Amicyanin is a small copper protein that carries electrons in bacteria, and the version targeted here came from the Azospirillaceae. The site was a patch made mostly of loops, with exposed hydrophobic side chains among charged ones.

The target sequence: MRSFIHAARVAAVLFCALAGQAQAETVEIRIDNFTFSPAEVRVAPGTTIVWINADDIPHAVAANDKSFRSKVLDTEEKYSRTVAGPGTIDYFCSLHPHMTGRIIVDGNGSGGAGGH

The starting design, a 65-residue minibinder: MYLYDKKEKILFARDKETGVFIVDPNTGEVLEQISEDEFLDYVEKNGGFETFKNKEEALKFVKSQ

Co-folded model of the target and the binder:
């Protein structure tokens, strides 16, 4: 009757593994033709955002509140950032301020996402 | 790449290999070299730039002002 303790431990390990899977999520934002695509994304906490410059001129990524910025990104260069806290991140291209984007980080990423 | 600040009438030239320069907006003559960090600090603070792929297009735009 006491063998169920091992089964319970195995189940707990599997639950942790599922939570870890959510931490590996990556969302790509393409920079092309003076546009961030998608212009708005909704993500769980722990998601890694990867910007890729697919345009033939340089661009950059900067948060409106100045919490982060990339270097100047030439064609095919990337910038990545893992988002942690809940909230909305508005950003723009420093070089072309009409180019704007938004990341909505959900505040309730509990369970599979582990977004506490 | 060329970036023009219409408000302050400053033209920037950025080259991947040689860096960032302030250039004369009427002639395209290089006036000064600045760091990428100084450039990014400037553009984020001021905002609102016109972008051109090459010098010819930038100077043409300036002339049309």
């Amino acid at each position: 009757m006491r063998s169920f303790i091992h089964a319970a431990r195995v189940a707990a390990v599997l639950f942790c593994a599922l939570a870890g899977q959510a931490q590996a999520e990556t969302v790509e934002i393409r920079i092309d033709n003076f546009t961030f695509s998608p212009a708005e994304v909704r993500v769980a906490p722990g998601t890694t955002i990867v910007w890729i410059n697919a345009d033939d001129i340089p661009h950059a990524v900067a948060a409106n509140d100045k919490s982060f910025r990339s270097k100047v990104l030439d064609t095919e260069e990337k910038y990545s950032r893992t988002v942690a806290g809940p909230g909305t991140i508005d950003y723009f291209c420093s070089l072309h301020p009409h180019m704007t984007g938004r990341i909505i980080v959900d505040g309730n990423g509990s369970g599979g996402a582990g977004g506490h | 790449m060329y970036l023009y600040d219409k408000k302050e009438k400053i033209l920037f030239a950025r080259d991947k290999e040689t860096g960032v320069f302030i250039v004369d907006p009427n002639t395209g003559e290089v006036l000064e070299q600045i760091s990428e960090d100084e450039f990014l600090d400037y553009v984020e603070k001021n905002g609102g730039f016109e972008t051109f792929k090459n010098k010819e297009e930038a100077l043409k735009f300036v002339k049309s002002q």

No experiment stands behind the structures or binding outcomes described here; all are predictions.

At the start, the binder's first helix lay against the target's Arg69, Val72, Ser94 and Leu95. Its strands and loops reached further, to the target's Asp56, Ile57, Pro58, Asp74 and His96. Each round made edits to the best binder so far, called the reference, and was judged against it.

Round 1 made the edits Asn54Thr/Ser64Leu, in a binder loop and the second helix. Neither original residue had a steady contact with the target. The pair was worth a look, because it improved predicted binding, and it became the reference. The new residues made no lasting contact either, so the interface offered no explanation.

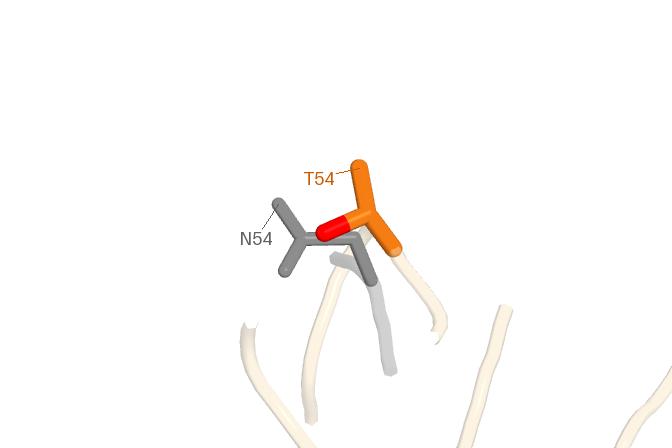
Asn54Thr, with the old side chain in gray and the new in orange; target residues, blue in these close-ups, are too distant to appear here. Only one of the repeated predictions is pictured each time, with dashes for its possible hydrogen bonds; the text goes by what most predictions agree on, which may be fewer bonds.

Round 2 tried Leu40Arg in the first helix, where the leucine rested against the target's Arg69 and Val72. Bearing this substitution, the binder was predicted to bind far less strongly. No reliable bound arrangement emerged. The edit probably spoiled a close hydrophobic fit while putting a positive charge beside Arg69.

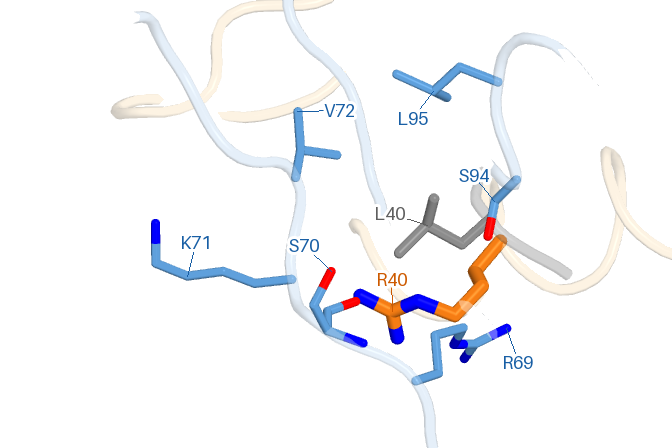
Leu40Arg, overlaid on the reference pose, near the target's Arg69, Val72 and Leu95.

Round 3 gave the same leucine, with the same partners, an aromatic replacement: Leu40Phe. In the model, this appeared to leave the binder much worse at binding. Again it could not be placed with confidence. Hydrophobicity alone seemed insufficient here, which suggested that leucine's size and shape mattered too.

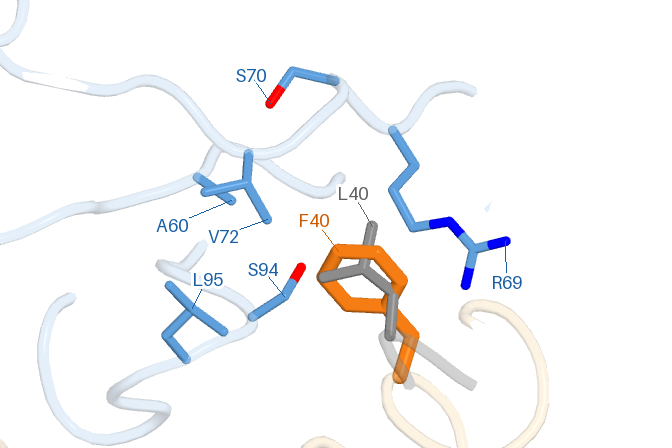
Leu40Phe among target residues including Arg69, Val72, Ser94 and Leu95.

Round 4 moved to the second strand with Arg14Trp. The arginine had touched the target's Val72 and formed a salt bridge with Asp74. With tryptophan installed, the design was predicted to be a far superior binder, and it became the reference. Trp14 lay against Val72 and Asp74 and also reached the target's Pro58. Covering proline and valine with a broad ring probably paid better than a salt bridge, which must compete with water.

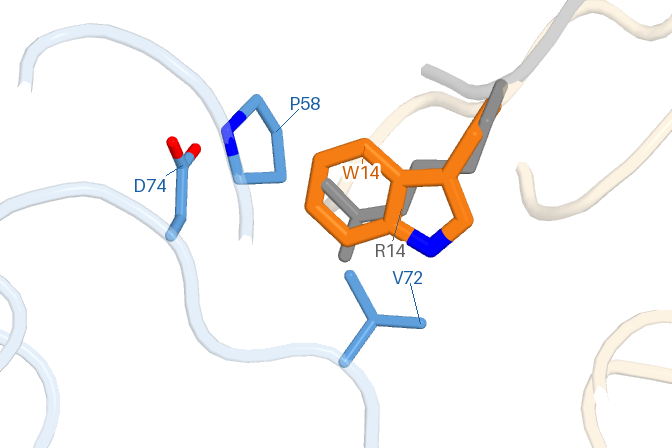
Arg14Trp beside the target's Pro58, Val72 and Asp74.

Round 5 reversed a charge in the fourth strand with Glu32Lys, at a position with no steady target contact. The edit was notable for leaving predicted binding about where it was, and it was not kept. The lysine also stayed clear of the target, presumably too far away for its charge to matter.

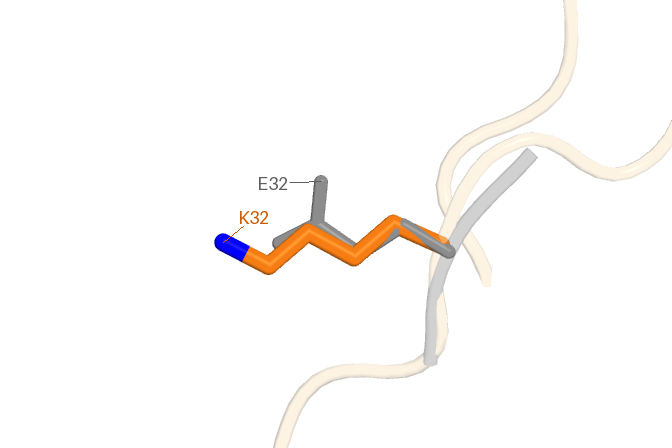
Glu32Lys, with no target residue near enough to draw.

Round 6 combined Trp14Arg/Thr51Ile. Trp14 had covered the target's Pro58, Val72 and Asp74, while Thr51, in the fifth strand, touched the target's Ile57 and hydrogen-bonded to His96. Carrying both edits, the binder was expected to bind less strongly.

Arg14 recovered its salt bridge but lost Pro58, Ile51 touched His96 without the hydrogen bond, and the binder's Glu36 picked up the target's Lys71. Undoing the tryptophan was a likely cause of the decline, though the share due to Thr51Ile remained unclear.

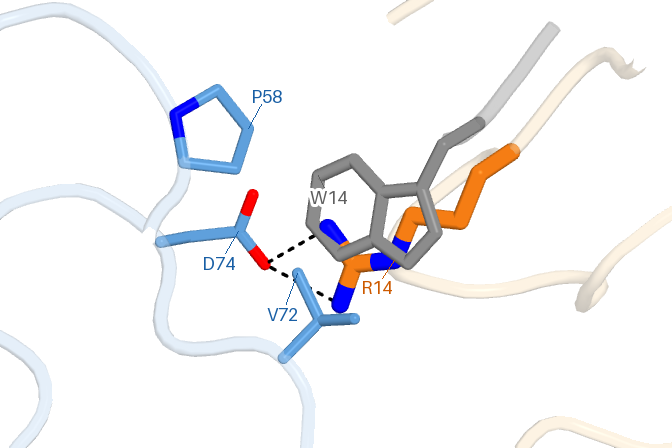
Trp14Arg with the target's Pro58, Val72 and Asp74.

Round 7 introduced Met1Phe/Leu11Phe in the first and second strands. Met1 had nestled against the target's Pro58 and Leu95, whereas Leu11 had no regular partner on the target. In the model, the pair left the binder far worse at binding. Phe1 kept the methionine's partners, Phe11 gained none, and the binder's Thr51 slipped off the target's Ile57. Such modest changes hardly explained the drop, although either rigid ring might have strained the local packing.

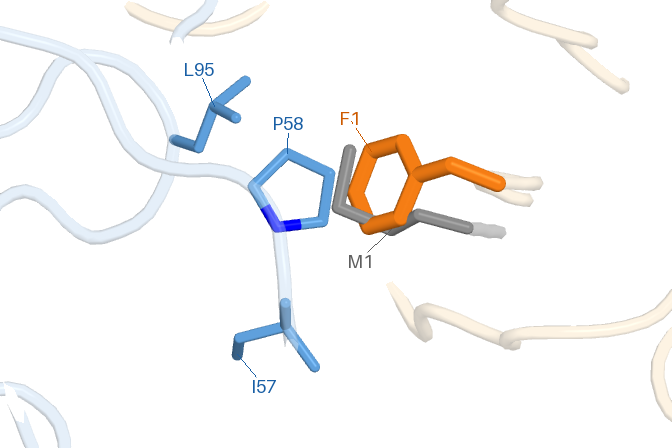
Met1Phe next to the target's Ile57, Pro58 and Leu95.

Round 8 tested Glu44Leu/Gly47Gln. From the first helix, Glu44 had formed a salt bridge with the target's Arg69, leaned on Phe92 and Ser94, and hydrogen-bonded to that serine. Gly47, in the following loop, only grazed the target's Pro97. With these edits installed, the binder came out far inferior in the prediction, with no dependable placement. Leucine could supply neither of glutamate's polar interactions, a plausible cause, but replacing a flexible glycine might also have distorted the loop.

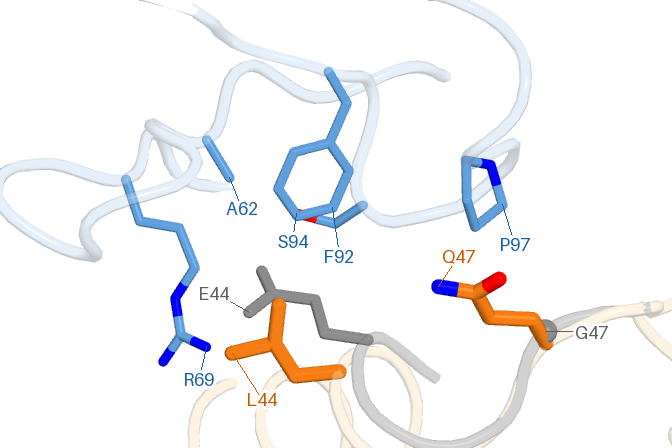
Glu44Leu/Gly47Gln, superimposed on the reference pose, with the target's Arg69, Phe92, Ser94 and Pro97.

Round 9 made the single edit Met1Val, shortening the side chain that touched the target's Pro58 and Leu95. It merited attention because it impaired predicted binding. Val1 still met Pro58 but no longer reached Leu95. Methionine's long, flexible chain seemed better suited to spanning the two.

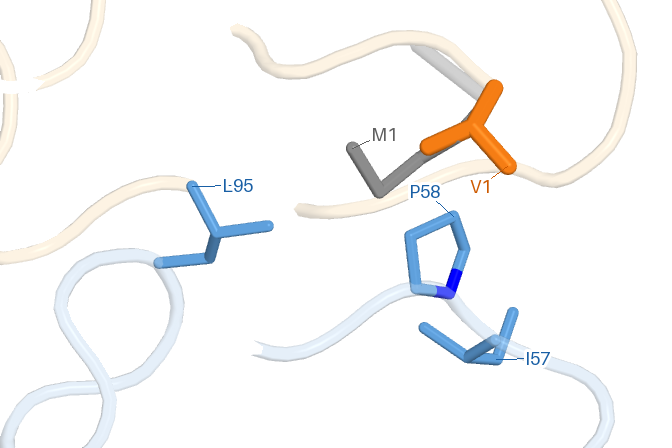
Met1Val alongside the target's Ile57, Pro58 and Leu95.

Round 10 tried Glu44Arg, replacing the glutamate that engaged the target's Arg69, Phe92 and Ser94. Bearing this substitution, the binder was computed to bind much less strongly. Its position on the target became uncertain. The likely reason was that attraction to Arg69 had turned into repulsion, with a longer side chain to accommodate as well.

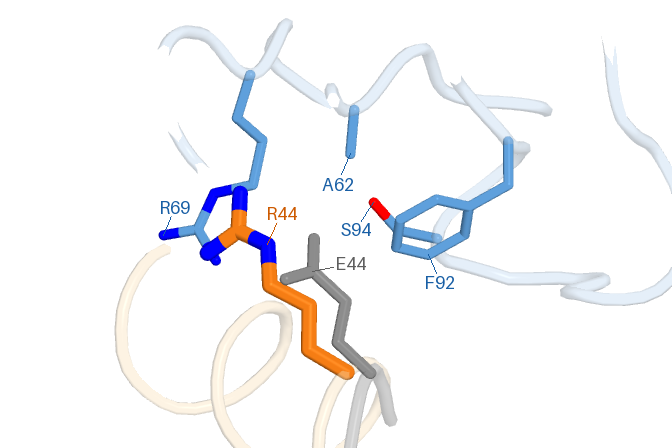
Glu44Arg, overlaid on the reference pose, near the target's Ala62, Arg69, Phe92 and Ser94.

Round 11 paired Leu3Val/Leu11Gln. Leu3, in the first strand, had touched the target's Leu95, and Leu11 lay off the interface. In the model, these edits appeared to leave the binder better at binding, and both were carried into the new reference.

Neither new residue held a steady contact. Instead, the binder's Phe49 settled against the target's Leu95 and Pro97, while Thr51 lost touch with the target's Ile57. The smaller valine may have made room for Phe49, but neither edit was tested alone.

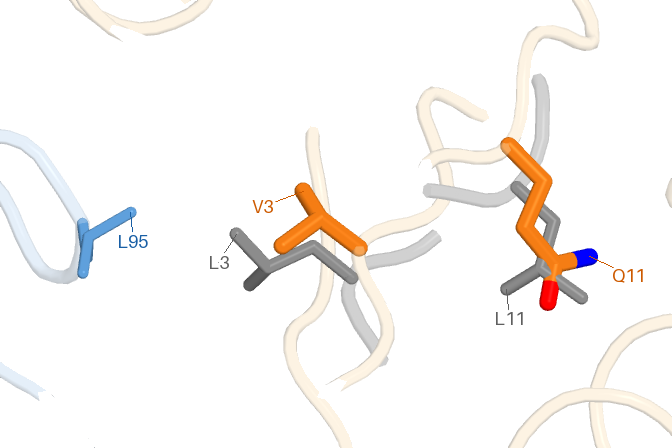
Leu3Val/Leu11Gln with the target's Leu95.

Round 12 exchanged one aromatic residue for another with Trp14Tyr, at the position covering the target's Pro58, Val72 and Asp74. With tyrosine installed, the design was expected to be a far inferior binder. Tyr14 kept only Val72. Elsewhere, the binder's Phe49 lost the target's Pro97, and its Thr51 lost the hydrogen bond to the target's His96. The smaller ring apparently could not span the patch, and the binder may have shifted as a result.

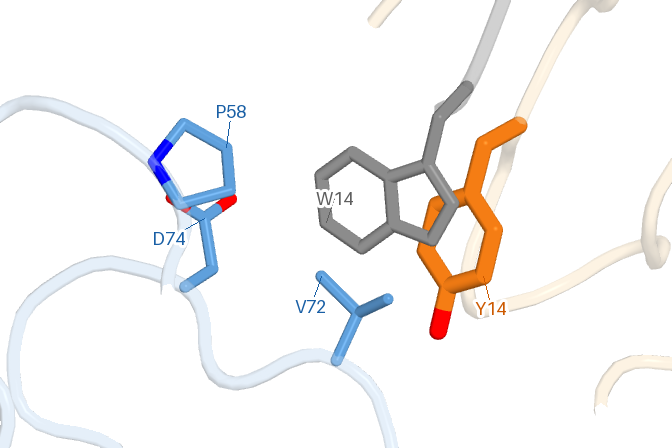
Trp14Tyr facing the target's Pro58, Val72 and Asp74.

Round 13 brought Glu36Arg/Phe49Leu. Glu36, in the first helix, had rested on the target's Val72 and hydrogen-bonded to its backbone, while Phe49, in the fifth strand, covered the target's Leu95 and Pro97. The pair deserved a look, because it severely impaired predicted binding. No trustworthy complex was found. Arginine's side chain cannot accept a hydrogen bond as glutamate's does, and leucine offers less surface than phenylalanine, so either could have contributed.

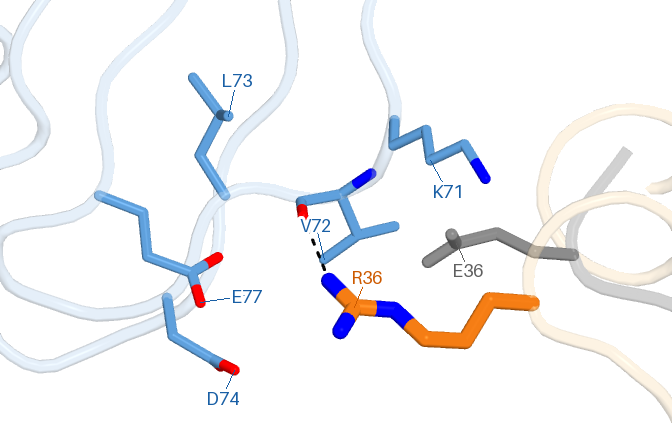
Glu36Arg near the target's Lys71, Val72, Asp74 and Glu77.

Round 14 tried Glu44His, again at the position facing the target's Arg69, Phe92 and Ser94. Bearing histidine there, the binder was predicted to bind far less strongly. His44 merely brushed the target's Ala62, Arg69 and Ser94. The binder's Leu40 traded Arg69 for the target's Lys71, and its Phe39 gained the target's Val72, suggesting that the helix had slid. Like the other replacements at position 44, histidine lacked the negative charge that seemed to anchor it.

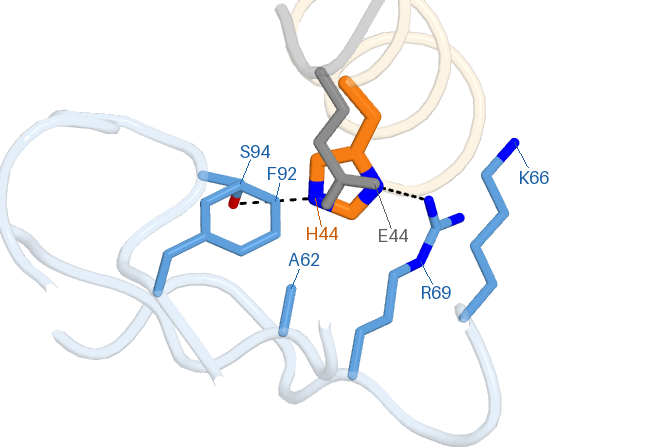
Glu44His among target residues including Ala62, Arg69, Phe92 and Ser94.

Round 15 combined Glu36Lys/Leu40Ile. Both original residues had touched the target's Val72, with Glu36 bonding to its backbone and Leu40 also meeting the target's Arg69. In the model, the edits appeared to leave the binder much worse at binding, without a convincing docked position. Losing the hydrogen bond acceptor could have been responsible, as could isoleucine's branching close to the helix backbone. The two effects could not be separated.

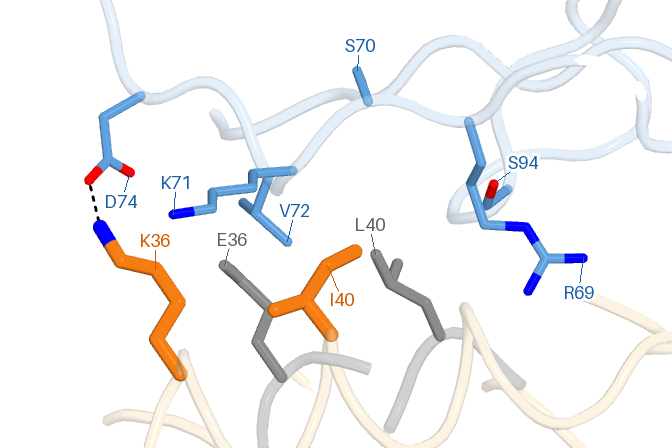
Glu36Lys/Leu40Ile near the target's Arg69, Lys71, Val72 and Asp74.

Round 16 made the edit Trp14Ala, removing the ring that lay over the target's Pro58, Val72 and Asp74. With alanine in place, the design was modelled as a far inferior binder. Ala14 had no steady contact, and the binder's Leu40 lost Val72, its Phe49 lost the target's Pro97, and its Thr51 lost the bond to the target's His96. New contacts from the binder's Met1 to Val72 and from its Lys16 to the target's Glu77 evidently did not compensate. As with tyrosine, the result suggested that tryptophan helped seat the wider interface.

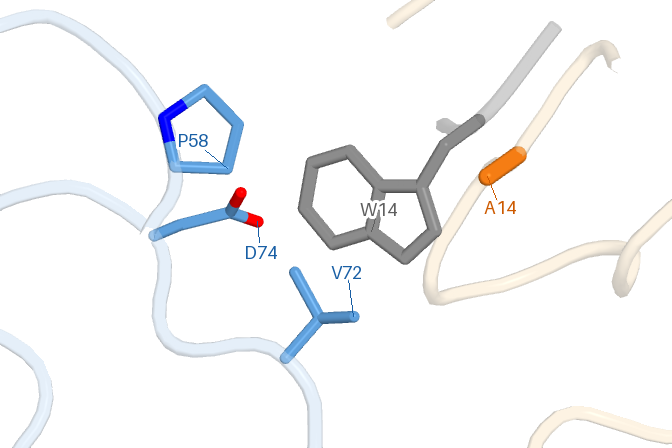
Trp14Ala opposite the target's Pro58, Val72 and Asp74.

Round 17 placed Asp41Tyr/Val43Tyr in the first helix. Asp41 had formed a salt bridge with the target's Arg69, and Val43 had sat against the target's Ser94. The combination was of interest because it sharply weakened predicted binding. The binder had no well-defined position on the target. The lost charge, the added bulk, or both may have been to blame.

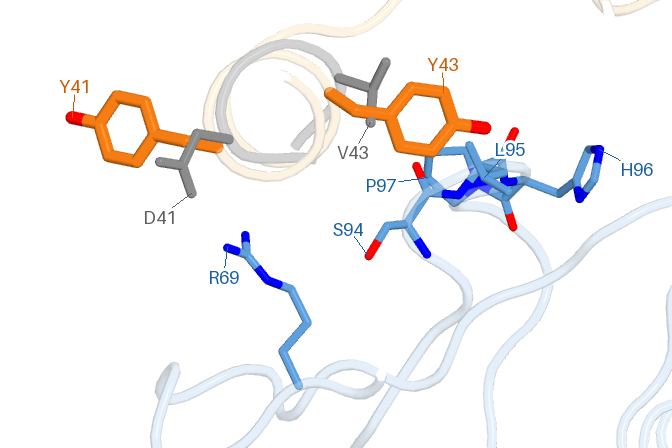
Asp41Tyr/Val43Tyr, superimposed on the reference pose, with the target's Arg69, Ser94, Leu95, His96 and Pro97.

Round 18 tested Glu36Phe/Leu40Phe, replacing the glutamate bonded to the backbone of the target's Val72 and the leucine lying against Arg69 and Val72. Bearing both substitutions, the binder was expected to bind much less strongly. It could not be docked with confidence. Leu40Phe alone had been very damaging in an earlier reference and may have sufficed here, leaving the effect of Glu36Phe unknown.

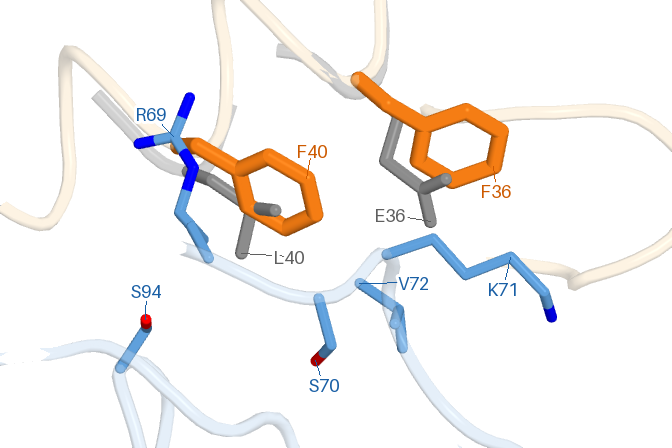
Glu36Phe/Leu40Phe beside the target's Arg69, Ser70, Lys71, Val72 and Ser94.

The best design overall was the reference from round 11, carrying Leu3Val/Leu11Gln/Arg14Trp/Asn54Thr/Ser64Leu. It was predicted to bind far better than the starting design, and its interface was modelled with confidence.

The final sequence: MYVYDKKEKIQFAWDKETGVFIVDPNTGEVLEQISEDEFLDYVEKNGGFETFKTKEEALKFVKLQ

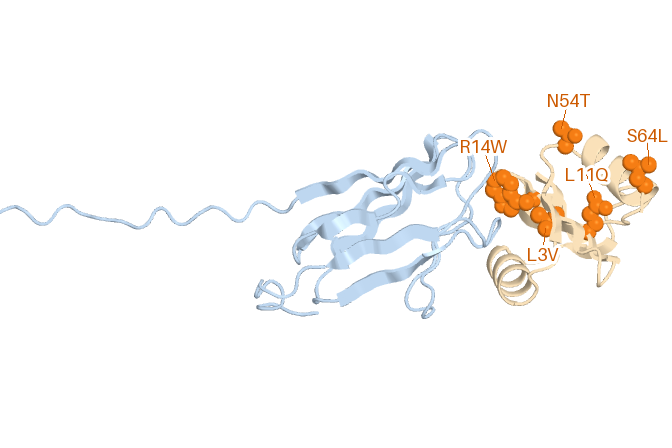
The whole final complex, with the target in pale blue, the binder in pale orange and the side chains that differ from the start as orange spheres.

Against this target, the predictions favored a broad aromatic side chain over Pro58, Val72 and Asp74. Tryptophan at binder position 14 did far better there than arginine, tyrosine or alanine. They also favored an acidic helix face toward the target's Arg69, supplied by the binder's Asp37, Asp41 and Glu44, with Leu40 fitted against Arg69 and Val72. Single edits gave the clearest support to Trp14, Leu40 and Glu44, the last of which also hydrogen-bonded to the target's Ser94.

Around these anchors, the preferred design covered the target's Leu95 with hydrophobic side chains from Met1, Phe39 and Phe49, and methionine outperformed the shorter valine. The binder's Glu36 and Thr51 hydrogen-bonded to the target's Val72 backbone and His96, though neither was edited alone. Its Lys16 and Lys53, never edited, paired with the target's Glu77 and Asp56. The predictions argued against positive charge beside the target's Arg69, against aromatic bulk at binder position 40, and against giving up either the acid at position 44 or the large ring at position 14.